Designing a minibinder against a lipocalin-like protein

The target is a lipocalin-like domain-containing protein from Gammaproteobacteria.

Target sequence: MSEKIDDFRFVHVSNTYSQNAEGQLVSQVNMKSETDMAVYGEVWSTLTFLQNYETPDAESGEVSFAGEAFHSDGTKTIGFQKGTWKKAGNHVWELEMVGKDSREGDLKTVSRISLETLIWEGSVFRL

Starting binder: KNTTSIEAEKNGYAYRFIYDSLGKKAIVYVKEITEENKENIMFTGSPKDTYKVDSLEEFEELVKEYLSQ

Co-folded model of the target and the binder:
């Protein structure tokens, strides 16, 4: 049973790159809500992608999310998700992640991110 | 579990009503249905209205009243 909690549209803020101990490229893509979300308010977040040096054109891989929502009443929500990305076009990736946040509990997101538009958008479902 | 929602369509518009039991509010999204979006309506951007609502019963009455316009 999957109840949709919300739809979202985040805009790109910045990227940060590093190399981890396994030699992988760590790409941290910072995203924020385009406008305040109804339930979550203003959201600031990071998507983290891991990419192998030897396979820069891989068709899929791991992604994770960490984020913080600032509500209009001054309270906050913290959320984390893990999942997979897969190529869905020219510099477009589809993401599917599961995780939780401190407000709504267990959840799943299905989304798409594009370098052409610099937009990350999708839907959040209750698990 | 602090959120409950109702979706509806009326007169060429799609609606999403969200009851936030923690925040004691109802949030209303409205989107015009177009040829481009009719297969996948996304309720993003600014909400149309926000109301103070203290219970699920008040939320359900708000939804009925809103859709009767």
């Amino acid at each position: 049973m999957s109840e949709k909690i919300d739809d979202f549209r985040f805009v790109h803020v910045s990227n940060t790159y590093s190399q981890n101990a396994e030699g992988q490229l760590v790409s941290q893509v910072n995203m924020k809500s385009e406008t305040d979300m109804a339930v979550y308010g203003e959201v600031w977040s990071t998507l983290t992608f891991l990419q192998n040096y030897e396979t820069p054109d891989a068709e899929s891989g791991e992604v994770s999310f960490a984020g913080e929502a600032f509500h209009s009443d001054g309270t906050k929500t913290i959320g984390f998700q893990k999942g997979t990305w897969k190529k869905a076009g020219n510099h477009v990736w589809e993401l599917e992640m599961v995780g939780k946040d401190s407000r709504e509990g267990d959840l799943k997101t299905v989304s798409r991110i594009s370098l052409e538009t610099l937009i990350w958008e999708g839907s959040v479902f209750r698990l | 579990k602090n959120t409950t929602s109702i979706e509806a369509e009326k007169n060429g518009y799609a609606y999403r009503f969200i009851y936030d039991s923690l925040g004691k509010k109802a949030i209303v999204y409205v989107k015009e249905i177009t040829e481009e979006n009719k297969e996948n309506i996304m309720f993003t951007g600014s909400p149309k209205d926000t109301y103070k609502v203290d219970s699920l019963e008040e939320f359900e009455e708000l939804v009925k009243e809103y859709l009767s316009q």

All structures and binding outcomes here come from computer prediction, and none has been measured in the laboratory.

What happens when the binder takes T44K, replacing a loop threonine that rests against the target's D7, F8 and R9? The mutant underperforms in silico, so the starting design remains the template, the best design so far and the one that receives new mutations. The mutant cannot be placed reliably on the target. One possible reason is that the long, positive lysine is repelled by the target's R9.

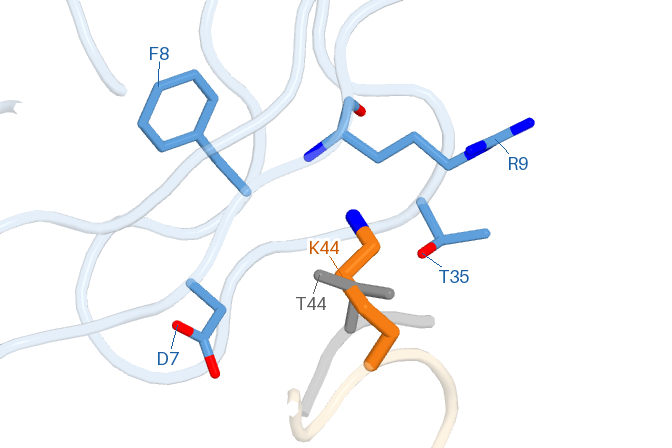
T44K is shown beside the target's D7, F8 and R9, with the old side chain gray, the new one orange and target residues blue. Throughout, dashed lines are the polar contacts of just the one model drawn; the text goes by what most predictions agree on, which may be fewer bonds.

How about M42R with G45Y, in the same loop? The methionine lies against the target's D7 and G122, while the glycine's backbone hydrogen-bonds to the target's T35. The pair is a predicted loss and is set aside. No dependable binding position emerges. Tyrosine may crowd the loop, or arginine may suit the methionine's site poorly, but the two effects cannot be separated.

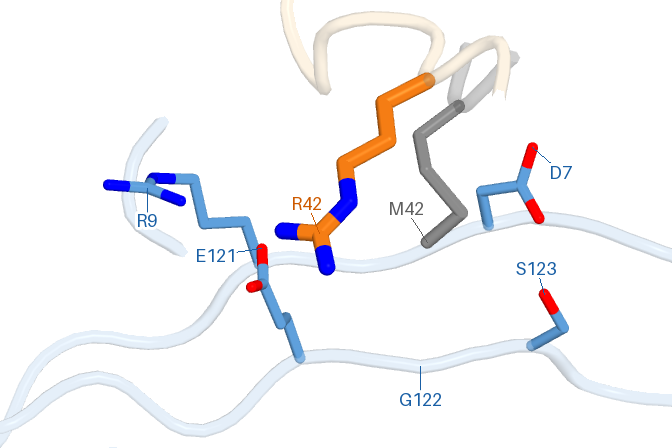
M42R, overlaid on the template's pose, is shown with the target's D7, E121 and G122.

Do the loop mutations N40Y and S46N matter, when the asparagine has no lasting contact and the serine only grazes the target's T35? This mutant comes out ahead in the prediction and becomes the template. Binder Y40 hydrogen-bonds to the target's S123, binder N46 stays marginal, and binder R16 settles against the target's K4. The tyrosine's longer reach is a plausible explanation, although it is not tested alone.

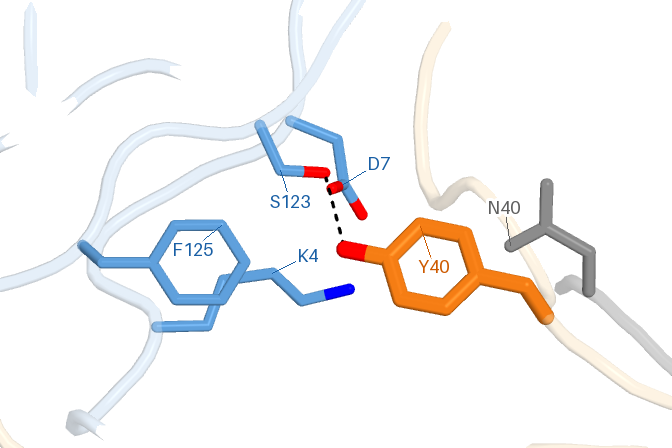
N40Y is shown near the target's K4, D7, S123 and F125.

What should we expect from K1R, R16Q and M42L together? The terminal lysine forms a salt bridge with the target's E3 and leans on its R126. The arginine, in the binder's second strand, hydrogen-bonds to the backbone of target K4 and I5 while lying against the similarly charged K4. The methionine contacts target D7, E121 and G122.

The result is a better predicted binder, and all three mutations are kept. The leucine retains the methionine's partners, the glutamine makes only light contact, and binder R1 sits near the positive R126 of the target. Binder N2 gains a backbone hydrogen bond to target R103, and binder T3 now meets target I5, though binder Y40 loses its bond. Relieving repulsion beside target K4 may be part of the benefit.

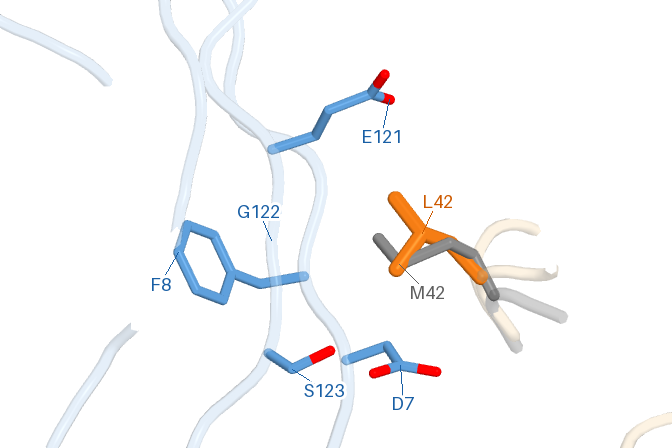
M42L is shown with the target's D7, E121 and G122.

Where do R1K, N2Y and D20S take us? Binder R1 is near target R126, binder N2 hydrogen-bonds with target R103, and binder D20, in the second strand, forms a salt bridge with that same R103 while touching target V39. The mutant falls far behind in the prediction and is discarded. Its placement is uncertain. Since earlier templates tolerate lysine at position 1, suspicion falls on changing both partners of target R103.

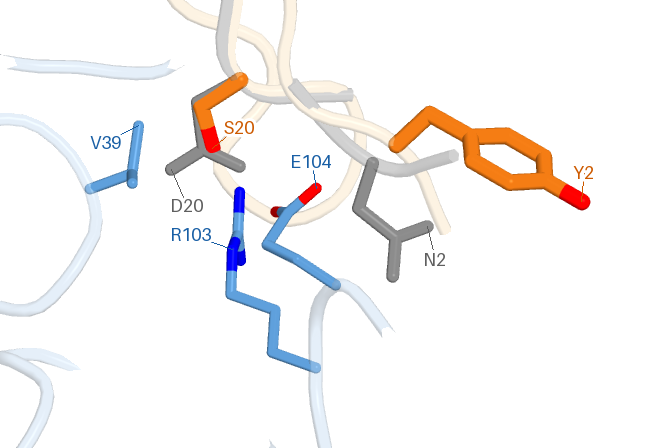
N2Y and D20S, overlaid on the template's pose, are shown with the target's V39, R103 and E104.

What does S5V do alone, at a first-strand serine that just brushes the target's E3, K4 and I5? It is predicted to be helpful and joins the template. The valine nestles against target K4 and I5, binder Q16 gains a hydrogen bond to target D7, and binder R1 comes to rest on target R126. Here the credit belongs to a single mutation. Valine favors strands and offers nonpolar surface, which probably suits the target's isoleucine and the carbon stem of its lysine.

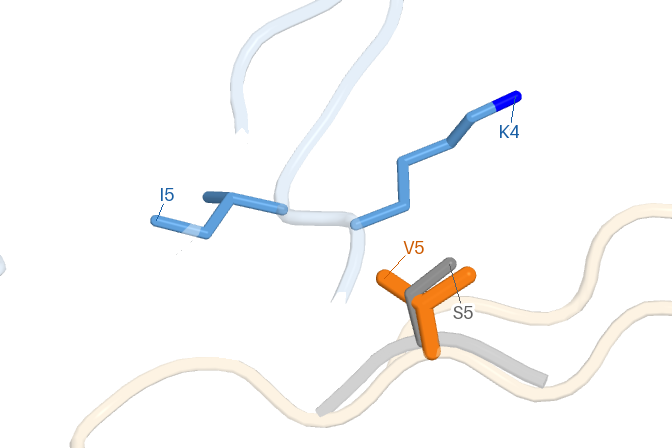
S5V is shown beside the target's K4 and I5.

How would I18L with F43Y fare? The second-strand isoleucine lightly touches target D6, A38 and V39, and the loop phenylalanine hydrogen-bonds through its backbone to target D7. This is a poorer predicted binder, so the template stands. The leucine fits against target A38 and V39 and the tyrosine keeps the backbone bond, but binder V5 loses its contact with target K4. These contacts do not clearly explain the loss.

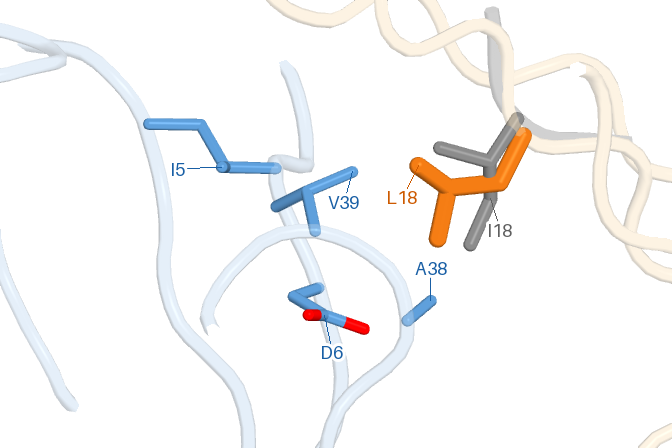
I18L is shown among the target's I5, D6, A38 and V39.

And if that isoleucine takes I18M, while G45R replaces the glycine bonded to target T35? The predicted loss is large, and neither mutation is kept. There is no trustworthy arrangement to inspect. As with G45Y, a bulky residue replaces glycine, suggesting that the loop needs its small size or backbone freedom.

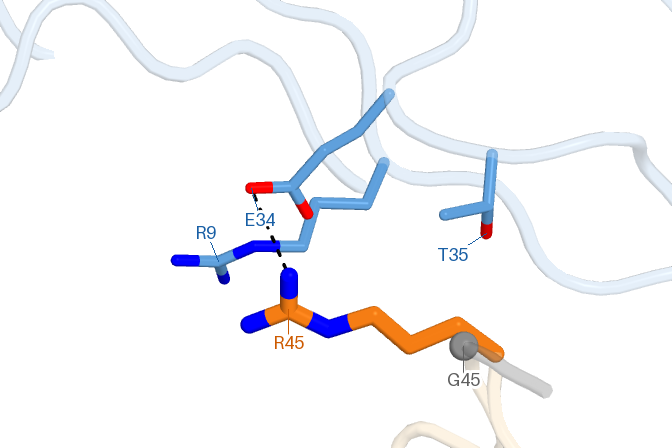
G45R is shown near the target's R9, E34 and T35.

What comes of reversing a charge with E7R, alongside I27V? The first-strand glutamate forms a salt bridge with target K4 but also lies near the negative D7 of the target. The third-strand isoleucine rests on target A38. In silico, the mutant underperforms, and it is dropped. The arginine now pairs with target D7 but brings its positive charge close to target K4. The valine still reaches target A38, while binder Q16 loses its bond to target D7. Trading one repulsion for another may not repay that lost bond, and the smaller valine could also contribute.

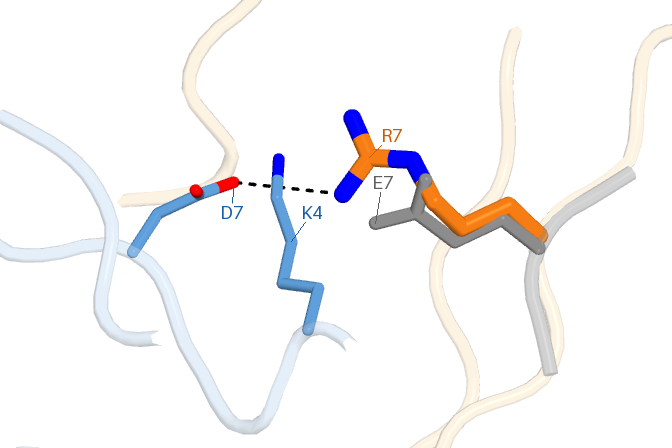
E7R is shown with the target's K4 and D7.

What about N2K, V5I and L42D at once? The asparagine bonds to target R103, the valine contacts target K4 and I5, and the leucine covers target D7, E121 and G122. The combination is predicted to be very harmful and is not adopted. The binder's position becomes unclear. An aspartate between two acidic target residues is a likely liability, though either companion mutation could share the blame.

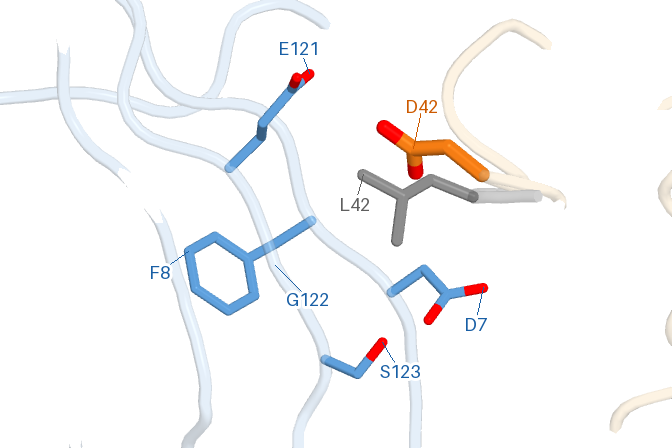
L42D, overlaid on the template's pose, is shown with the target's D7, E121 and G122.

How do the same asparagine and leucine respond to N2P and L42I, which add no charge? This mutant also comes out far behind in the prediction, with no settled placement, and the template is unchanged. Proline lacks a backbone hydrogen to donate and has no polar side chain, so it could undo the bonding to target R103. Isoleucine branches nearer the backbone than leucine and might also fit poorly.

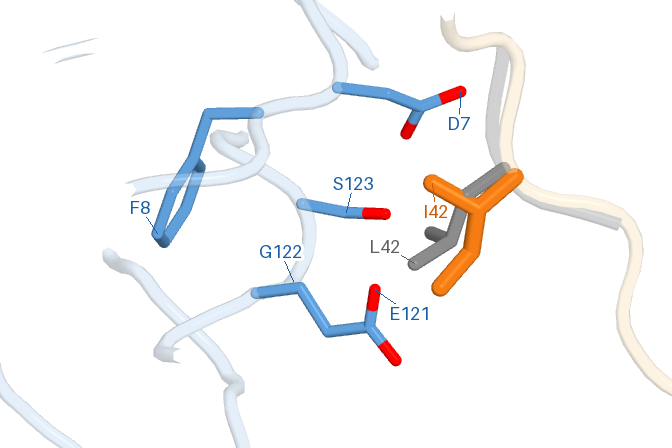
L42I, overlaid on the template's pose, is shown with the target's D7, E121 and G122.

What follows from E7I and A8K in the first strand, where the glutamate pairs with target K4 near target D7 and the alanine has no regular partner? The answer is a predicted gain, and both are carried forward. The isoleucine only skims target K4, and the new lysine makes no persistent contact. Elsewhere, binder Q16 switches its hydrogen bond from target D7 to K4, binder I18 closes onto target A38, and binder Y40 regains its bond to target S123. With both charges nearby on the target, a neutral residue at binder position 7 may escape the repulsion that glutamate and arginine each meet, though A8K may matter too.

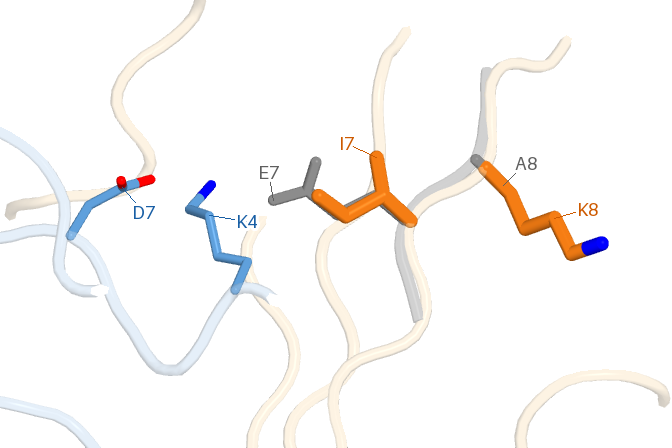
E7I and A8K are shown with the target's K4 and D7.

What do two serines bring, with V5S at the valine touching target K4 and I5, and G45S at the glycine bonded to target T35? They make a much poorer predicted binder, which is set aside. Its contacts cannot be read with confidence. V5S reverses an earlier gain, presumably by giving up nonpolar contact, and even serine may be too large for binder position 45.

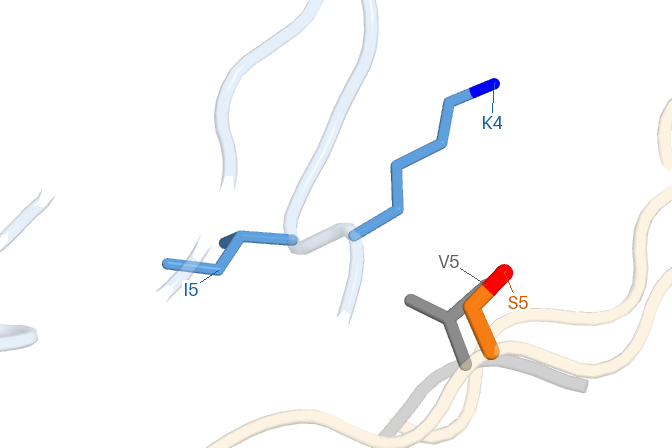
V5S is shown beside the target's K4 and I5.

How does I18L behave when paired with F43L? The isoleucine now lies against target A38, and the phenylalanine's backbone still bonds to target D7. The mutant underperforms badly in silico and is not retained. It has no reliable docking position. I18L does less damage alongside F43Y, in an earlier template, which hints that an aromatic ring at position 43 helps shape the binder's loop.

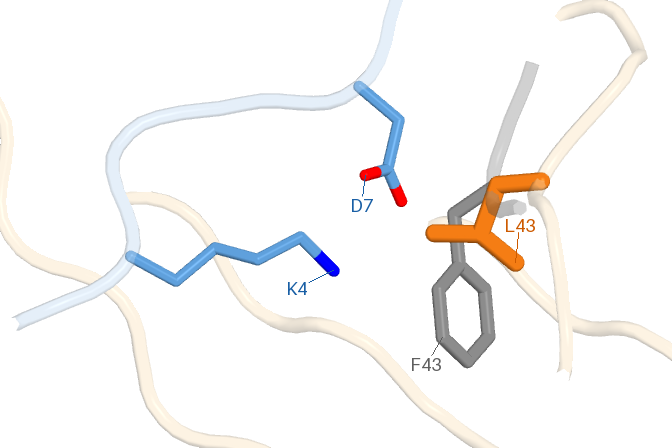
F43L, overlaid on the template's pose, is shown with the target's K4 and D7.

What if V5E replaces the valine against target K4 and I5, while D20P replaces the aspartate that meets target V39 and R103? A large predicted loss follows, so the template stays. The modelled complex is too uncertain to interpret. Proline probably disrupts the strand as well as removing a salt bridge, and glutamate may be a poor neighbor for the target's nonpolar I5.

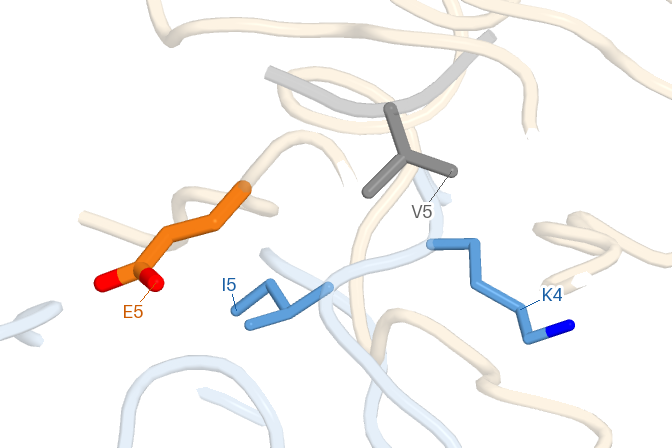
V5E, overlaid on the template's pose, is shown with the target's K4 and I5.

What is the effect of T3N with I41E? The first-strand threonine touches target I5, hydrogen-bonds to target R103 and E104, and bonds through its backbone to target R126. The loop isoleucine makes only glancing contact with target D7. The pair is predicted to be strongly harmful and is rejected. No convincing fit is found. The well-connected threonine seems the costlier residue to lose, although a glutamate near target D7 could add repulsion.

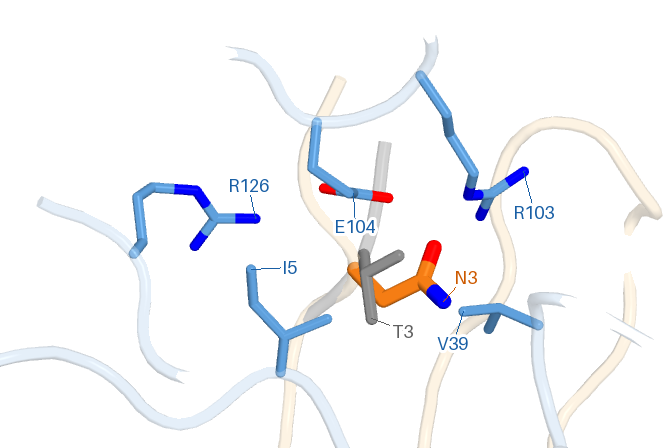
T3N, overlaid on the template's pose, is shown with the target's I5, R103, E104 and R126.

The best design overall is therefore the template carrying K1R, S5V, E7I, A8K, R16Q, N40Y, M42L and S46N. It is a far better predicted binder than the starting design, and its interface is modelled with confidence.

Final binder: RNTTVIIKEKNGYAYQFIYDSLGKKAIVYVKEITEENKEYILFTGNPKDTYKVDSLEEFEELVKEYLSQ

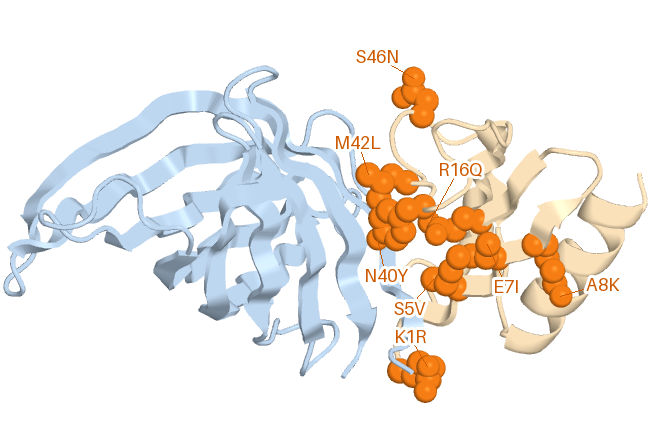
The whole final complex is shown with the target pale blue, the binder pale orange and the side chains that differ from the start as orange spheres.

So what does this target want from a binder? Around the target's R103 and E104, the predictions favor keeping polar partners: the binder's N2 and T3 for hydrogen bonds and its D20 for a salt bridge. They favor a small nonpolar valine at binder position 5, against target K4 and I5, the only gain traced to a single mutation. Near the mixed charges of target K4 and D7, they lean toward neutral residues, the binder's I7 and Q16. Target A38 is covered by the nonpolar surfaces of binder I18, I27 and Y29.

Along the binder's loop, the predictions favor Y40 reaching target S123, a leucine at 42 against target D7, E121 and G122, and T44 against target D7, F8 and R9. Binder F43 and G45 supply backbone hydrogen bonds to target D7 and T35, and appear best left as phenylalanine and glycine. The predictions discourage charged residues at binder positions 42 and 44, arginine at 7, replacement of the glycine at 45, and disturbance of the partners of target R103. Most of those warnings rest on combined mutations, so they are less certain for any one residue.